Designing a nanobody against Serratia GspS

The target is the type II secretion system pilot lipoprotein GspS from Serratia: MKKLILLSFVSCNILLTGCATSTQSNTDPTLNGQHQQQLAALIAGSEYLKENCQRSDIPAMSVLTKTAISEAKKKQWPVDETLSDTLPTEARNIINRLNQDPTPVAQKCAYFNQSLATFIEASRRQ

The starting nanobody, numbered sequentially along the chain like the target, is: QVQLVESGGGLVQAGGSLRLSCGASGTNFFLLPSGWYRQASGKQRELVASIISFDRTNYADSVKGRFTISRDNAKNTVYLQMNSLKPEDTAVYYCKASIWRGFNFGDYWGQGTQVTVSS

A model of the two together, with the target as the first chain:
Amino acid sequence: MKKLILLSFVSCNILLTGCATSTQSNTDPTLNGQHQQQLAALIAGSEYLKENCQRSDIPAMSVLTKTAISEAKKKQWPVDETLSDTLPTEARNIINRLNQDPTPVAQKCAYFNQSLATFIEASRRQ
Amino acid sequence: QVQLVESGGGLVQAGGSLRLSCGASGTNFFLLPSGWYRQASGKQRELVASIISFDRTNYADSVKGRFTISRDNAKNTVYLQMNSLKPEDTAVYYCKASIWRGFNFGDYWGQGTQVTVSS
């Protein structure tokens, strides 16, 4: 019995909603400023925990900075040679503003303990 | 689970004021960029105002001097004060926040709140 059935299987264009790419471009100058702020915030929140929340287990600022830069590389964010110097400086500026923020210290400690746990664990493995 | 909930929208006459609020549950607004976007019928969603840090803000030119974004970290709330409202401000207003998720920063959106400015 003669019948060729050509079944063309176009397999595997499952567009996962969670796989939606960021609409942000690496060439956007405001995006790079936001990325640097986000990285500095990781460092600042971790250092705030060390200074104000009895988290003496948190590594030195230099280790936190290296960890933040490693995360940026994994995300394919722009990383230039000045970042290792600029991030600790920006982080200290953020810490100073955190100390002036009227939110109770206990609330800041609870927030940073919850939100930064994975980043801090990564920094300890360095 | 992270949820952003907008409130404070409604019907107002031109020249009037509204204050939108965006509350978060399951996270906090500390240090991370947040903002307000709007979408008028048949148009693309556009940035209205953003707050990147404690005092770094940006505004669309169409709202400068009339709208003010602010953040109350203790109340875990971002606000948009809208003064001198015009019919052109009619839109659905959305809260957006960047939020830490372990090593990642995710963008989250609220459900939106309707603002209607009558002439």

All structures and binding outcomes here are computer predictions, not measurements.

What happens with glutamate in place of the binder's Ile52, a CDR2 residue that only grazes the target's Gln37? The mutant is predicted to bind more weakly than the starting design, which remains the template. The model cannot place it reliably. So light a contact explains little, though a charge may be unwelcome here.

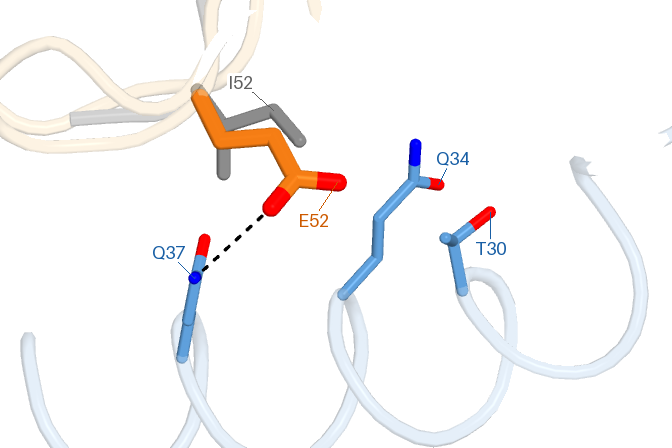
Glutamate in place of Ile52 near Thr30, Gln34 and Gln37, with the old side chain gray, the new one orange and the target's residues blue. Here and below, any dashes link polar atoms that lie close in one sampled model; some don't hold up in repeat predictions, and the text doesn't count them.

How does the binder fare with arginine in place of Leu31 and phenylalanine in place of Trp100? Leu31, in CDR1, nestles among the target's Ala41, Ile94, Leu98 and Phe112, while Trp100, in CDR3, rests on its Ala41, Leu42 and Leu116. Predicted binding is weaker, and no dependable pose emerges. Burying a charge among greasy residues could be costly, as could shrinking the ring.

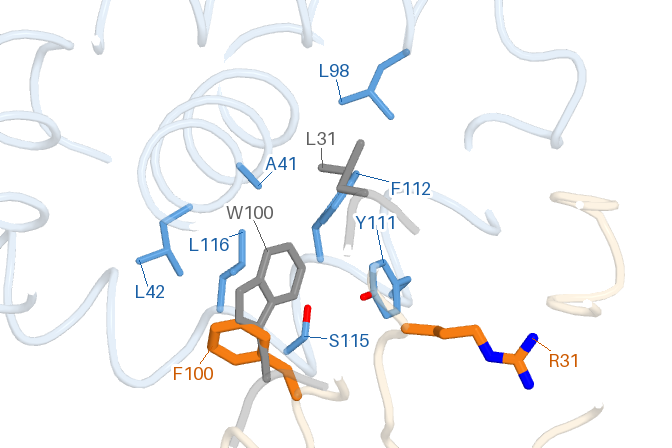
Arginine at 31 and phenylalanine at 100, laid onto the template's pose, near the target's Leu42, Leu98, Phe112 and Leu116.

What about glutamate in place of Asp55, which forms a salt bridge with the target's Arg97, together with lysine in place of Trp100? This mutant is predicted to bind more weakly, and its position is uncertain. Glutamate keeps the charge, so lysine on a hydrophobic patch is the likelier culprit, although neither is tested alone.

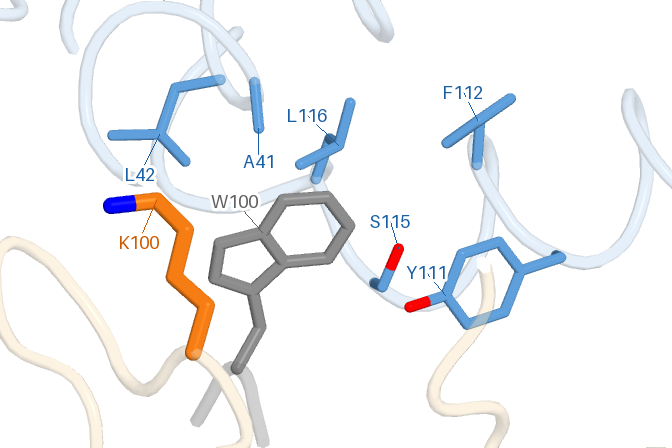
Lysine in place of Trp100, laid onto the template's pose, near the target's Ala41, Leu42 and Leu116.

What follows from tyrosine in place of Phe54 and aspartate in place of Gly102? Phe54, in CDR2, lies against the target's Arg97, Leu98 and Asp101, and Gly102, in CDR3, brushes its Ser115 and Thr118. Predicted binding is about the same, so the template stays. Tyrosine keeps the ring contacts and adds a hydrogen bond to Asp101, while aspartate hardly reaches Thr118. Gains and losses elsewhere may cancel out.

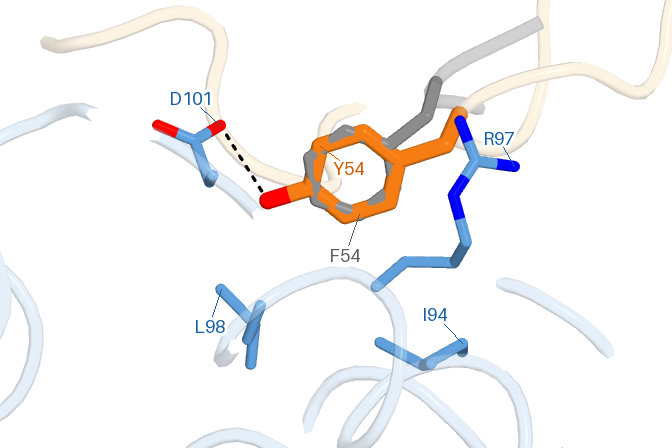
Tyrosine in place of Phe54, with the target's Arg97, Leu98 and Asp101.

Suppose the binder has glycine in place of Ile52 and histidine in place of Ser53, both lightly touching the target's Gln37: what then? Much weaker binding is predicted, with no trustworthy pose. Those faint contacts do not account for it, but a flexible glycine beside a bulky histidine might distort CDR2.

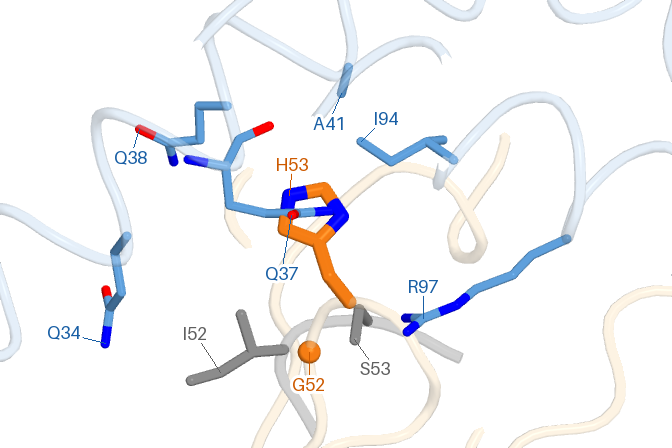
Glycine at 52 and histidine at 53, laid onto the template's pose, near the target's Gln34 and Gln37.

What comes of isoleucine in place of Leu31 and glycine in place of Phe103? Leu31 occupies the pocket around the target's Leu98. Phe103, in CDR3, contacts the target's Glu71, Thr118, Phe119 and Ala122, and its backbone hydrogen-bonds to Lys75. The mutant is predicted to bind more tightly and becomes the template, carrying both changes. Isoleucine keeps leucine's partners, and the glycine backbone bonds to Thr118. The pose shifts, bringing the binder's Trp100 against Glu71 and Phe119, and its Arg56 into a salt bridge with the target's Glu90. Removing the ring may let Trp100 take over that surface, but the credit cannot be divided between the changes.

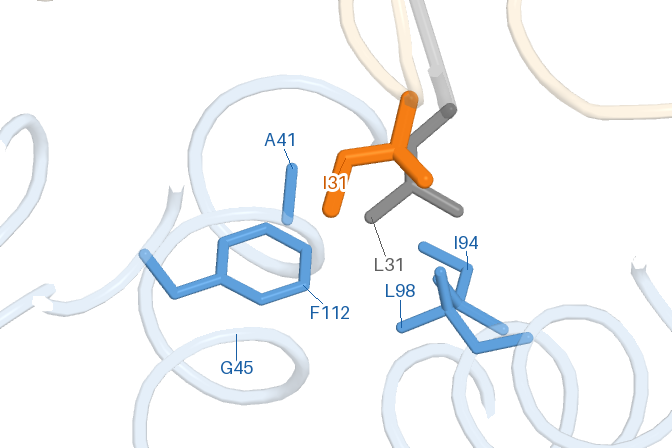
Isoleucine in place of Leu31, among the target's Ala41, Ile94, Leu98 and Phe112.

How about valine in place of Asn28, a CDR1 residue that leans on the target's Tyr111 and hydrogen-bonds to it through the backbone? The prediction is weaker binding. The pose moves and valine scarcely meets Tyr111, perhaps because its branched side chain alters the loop's shape.

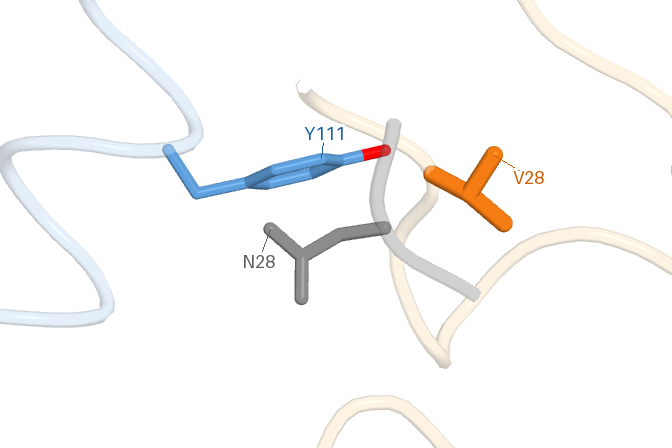
Valine in place of Asn28, beside the target's Tyr111.

What is the effect of arginine in place of Phe30 and leucine in place of Arg56? Phe30, in CDR1, sits against the target's Thr103, Lys108 and Tyr111, and Arg56, in CDR2, pairs with its Glu90. The mutant is predicted to bind much more weakly and finds no convincing pose. Trading a ring for a positive charge near Lys108 could hurt, and leucine cannot form the salt bridge.

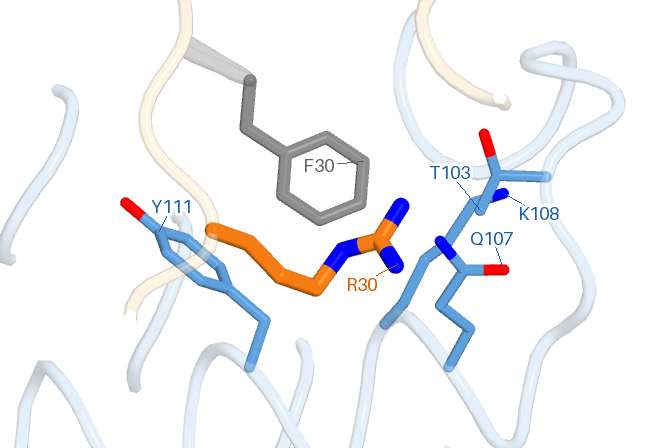
Arginine in place of Phe30, laid onto the template's pose, near the target's Thr103, Lys108 and Tyr111.

And threonine in place of Ile52, which in this template rests against the target's Gln34 and Gln37? Predicted binding falls sharply, and the model cannot settle on a placement. Threonine is branched like isoleucine but smaller and polar. Together with the glutamate and glycine mutants, this suggests a need for hydrophobic bulk, possibly to support the loop itself.

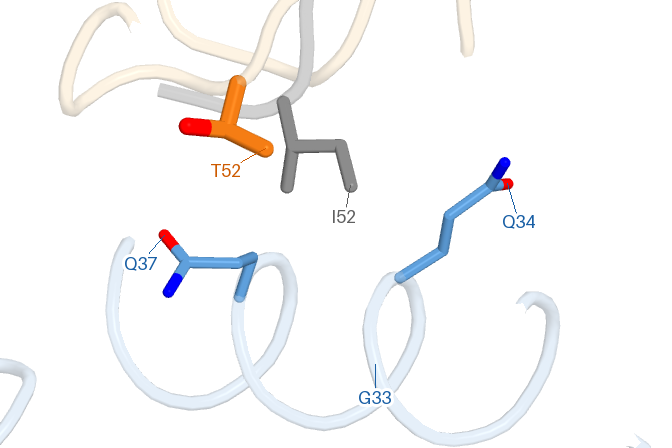
Threonine in place of Ile52, laid onto the template's pose, near the target's Gln34 and Gln37.

What do methionine in place of Asn28 and asparagine in place of Phe105 do? Asn28 holds the target's Tyr111. Phe105, in CDR3, now lies against the target's Gln38, Leu42 and Trp77, with a backbone hydrogen bond to Lys75. The pair is predicted to bind more weakly. Methionine preserves both interactions with Tyr111, but the new asparagine only skims Lys75, and the shifted pose loses the Glu90 salt bridge. The missing ring is the more plausible cause.

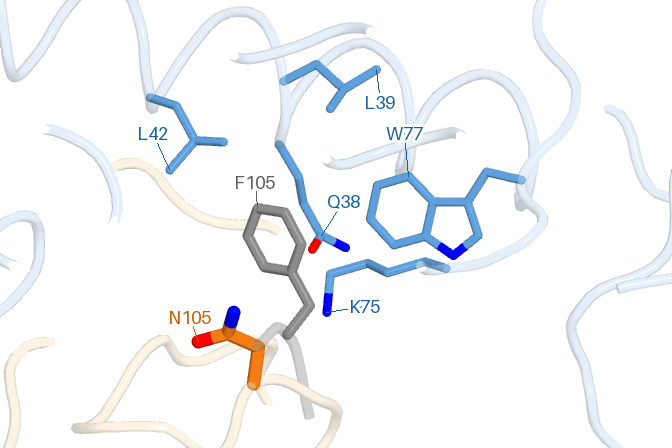
Asparagine in place of Phe105, with the target's Gln38, Leu42, Lys75 and Trp77.

What if the binder has leucine in place of Ile31, in the pocket by the target's Leu98, and leucine in place of Phe105, by its Trp77? Binding is predicted to be much weaker, with the pose unresolved. The starting design docks with leucine at 31, so suspicion falls on 105, where hydrophobicity alone may not replace a flat ring.

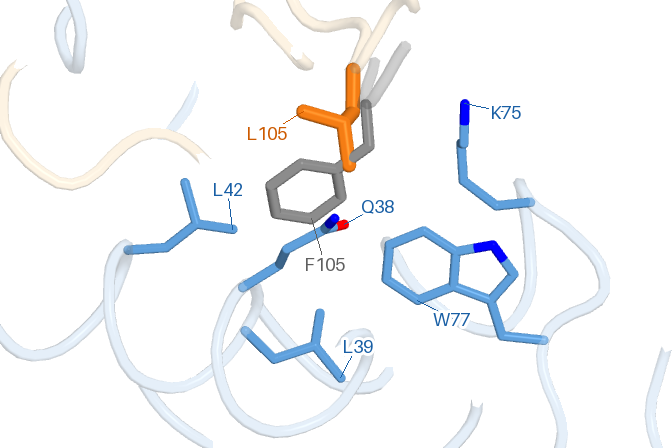
Leucine in place of Phe105, with the target's Gln38, Leu42 and Trp77.

At the same two sites, what happens with alanine in place of Ile31 and glycine in place of Phe105? This mutant is predicted to bind much more weakly and has no reliable pose. Both changes remove nonpolar bulk, probably leaving two patches of the target uncovered.

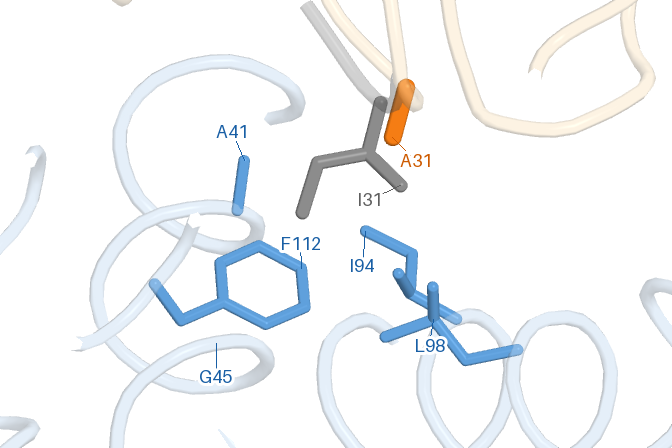
Alanine in place of Ile31, laid onto the template's pose, among the target's Ala41, Ile94, Leu98 and Phe112.

Where do threonine in place of Asn28, next to the target's Tyr111, and tryptophan in place of Phe54, against its Arg97, Leu98 and Asp101, lead? They lead to weaker predicted binding, in a shifted pose. Threonine still touches Tyr111 but, like the similarly branched valine, lacks the backbone hydrogen bond. Tryptophan gains the target's Ile94 and gives up Asp101. Either difference could matter.

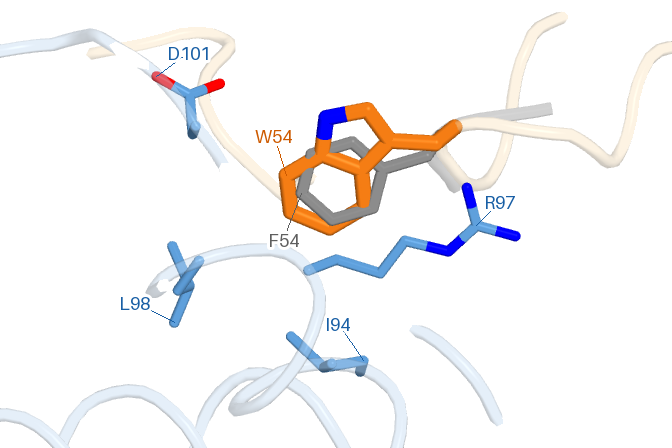
Tryptophan in place of Phe54, with the old binder laid onto the new pose, near the target's Ile94, Arg97, Leu98 and Asp101.

How does CDR1 respond to tyrosine in place of Ile31, in its hydrophobic pocket, and leucine in place of Pro33, which touches the target's Gln38? The mutant is predicted to bind more weakly. Tyrosine keeps the target's Leu98 and Phe112 but trades Ala41 and Ile94 for Tyr111, and leucine meets Gln34 instead of Gln38. The pose moves, breaking the backbone hydrogen bonds of the binder's Asn28 and Phe105. The ring may be too large, or the loop may need proline's stiffness.

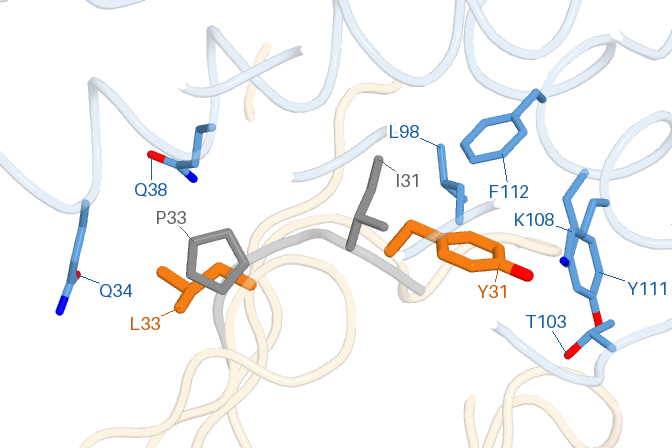
Tyrosine at 31 and leucine at 33, with the target's Gln34, Gln38, Leu98, Tyr111 and Phe112.

What about leucine in place of Phe54, beside the target's Arg97, and methionine in place of Phe105, beside its Trp77? Far weaker binding is predicted, and no clear pose forms. Both side chains stay hydrophobic, which hints that aromatic shape counts at one or both sites.

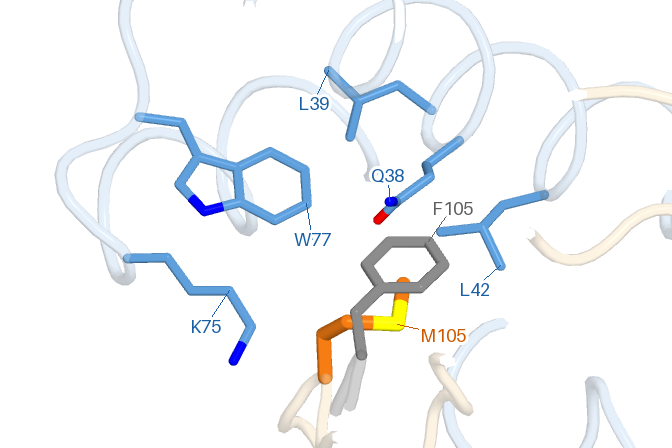
Methionine in place of Phe105, with the target's Gln38, Leu42 and Trp77.

What results from tyrosine in place of Phe54, against the target's Arg97, Leu98 and Asp101, and threonine in place of Asn104, a CDR3 residue that grazes its Lys75? The mutant is predicted to bind more tightly, and both changes enter the template. Tyrosine again adds a hydrogen bond to Asp101, while threonine's contact remains faint. The binder's Ser98 gains a hydrogen bond to the target's Gln34, and Gly103 loses its bond to Thr118. The new hydroxyl at 54 may help, but it brought no net gain alongside aspartate at 102, so its share is uncertain.

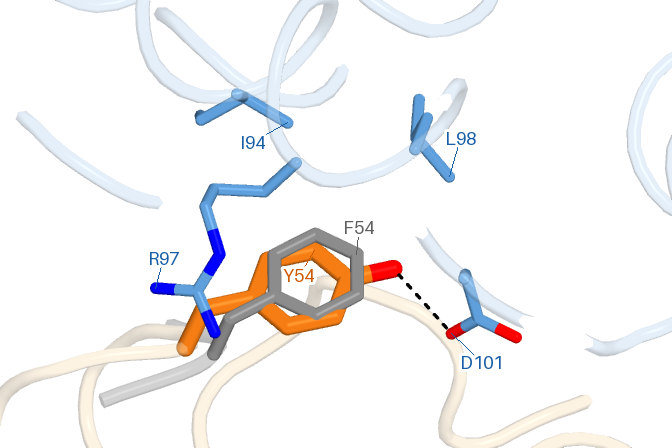
Tyrosine in place of Phe54, beside the target's Ile94, Arg97, Leu98 and Asp101.

What happens with tryptophan in place of Leu32, a CDR1 residue that just brushes the target's Ala41? This mutant is predicted to bind much more tightly and becomes the template. The indole presses against the target's Ala41, Leu42 and Leu116 and hydrogen-bonds to Tyr111. It probably fills hydrophobic space that leucine leaves empty, while finding a polar partner too. Though a few contacts elsewhere lapse, the binder's Ser98 and Trp100 gain hydrogen bonds to the target's Gln38 and Ser115, respectively.

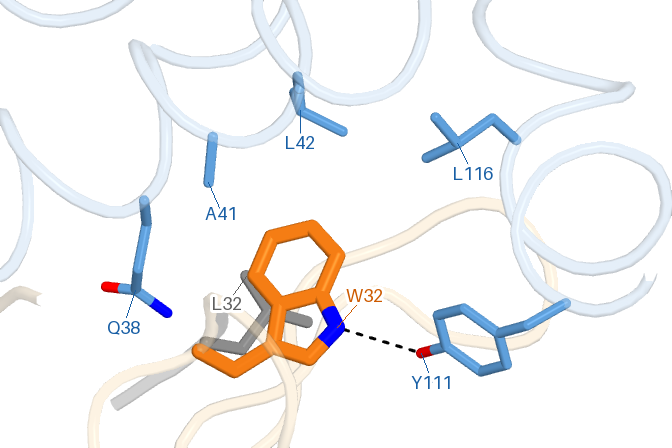
Tryptophan in place of Leu32, with the target's Ala41, Leu42, Tyr111 and Leu116.

What of tryptophan in place of Ile31, in the pocket by the target's Leu98, with lysine in place of Tyr54, which bonds to its Asp101? Predicted binding is much weaker. Tryptophan gains a backbone hydrogen bond to the target's Gln37 but loses Ala41, and the binder's neighboring Trp32 slips off Leu116. Lysine makes no lasting contact. Crowding in CDR1 and a positive charge near the target's Arg97 may both contribute.

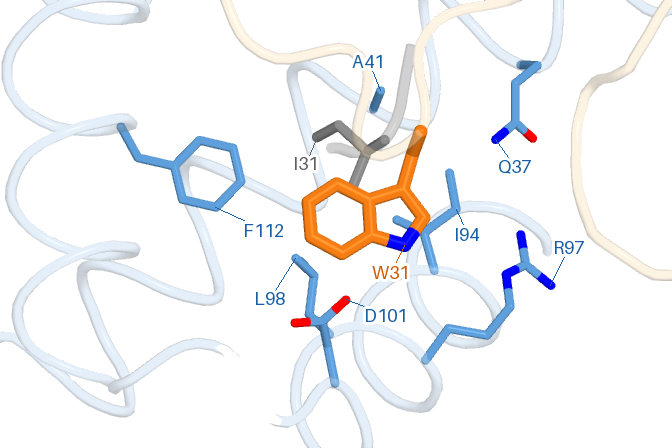
Tryptophan in place of Ile31, near the target's Gln37, Ala41, Ile94, Leu98 and Phe112.

The best design overall carries Ile31, Trp32, Tyr54, Gly103 and Thr104. It has a confidently modelled interface and is predicted to bind much more tightly than the starting nanobody: QVQLVESGGGLVQAGGSLRLSCGASGTNFFIWPSGWYRQASGKQRELVASIISYDRTNYADSVKGRFTISRDNAKNTVYLQMNSLKPEDTAVYYCKASIWRGGTFGDYWGQGTQVTVSS

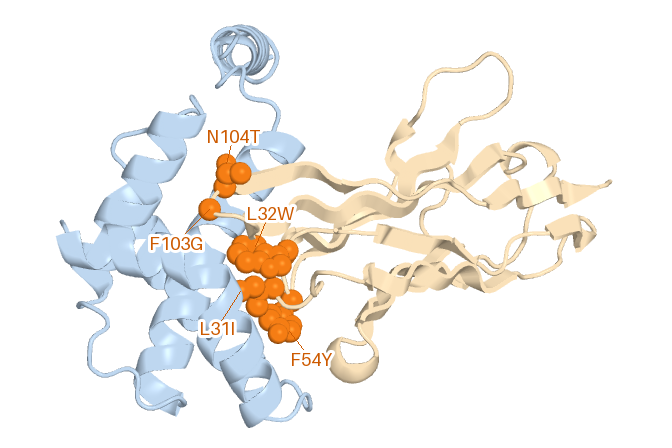
The final complex, with the target pale blue, the binder pale orange and the side chains that differ from the start as orange spheres.

For this target, the predictions favor hydrophobic side chains sized to their sites. The clearest case is tryptophan at binder position 32, covering the target's Ala41, Leu42 and Leu116 and bonding to Tyr111. Next door, position 31 suits a medium aliphatic residue such as isoleucine, against the target's Ile94, Leu98 and Phe112. Position 52 prefers isoleucine despite its modest contacts.

The predictions also favor rings around this center: Phe30 by the target's Tyr111, Tyr54 by its Arg97 and Asp101, Trp100 by its Leu116 and Phe119, and Phe105 by its Leu42 and Trp77. That evidence comes from paired changes and is less certain, and the ring at 103 proves dispensable. Polar contacts complete the modelled interface, including the binder's Asp55 with the target's Arg97, Asn73 with Asp101, and Ser98 with Gln34 and Gln38.

What the predictions advise against is a charge at the hydrophobic positions, a small or polar residue at 52, a large ring or very small side chain at 31, valine or threonine at 28, and a nonaromatic residue at 54 or 105.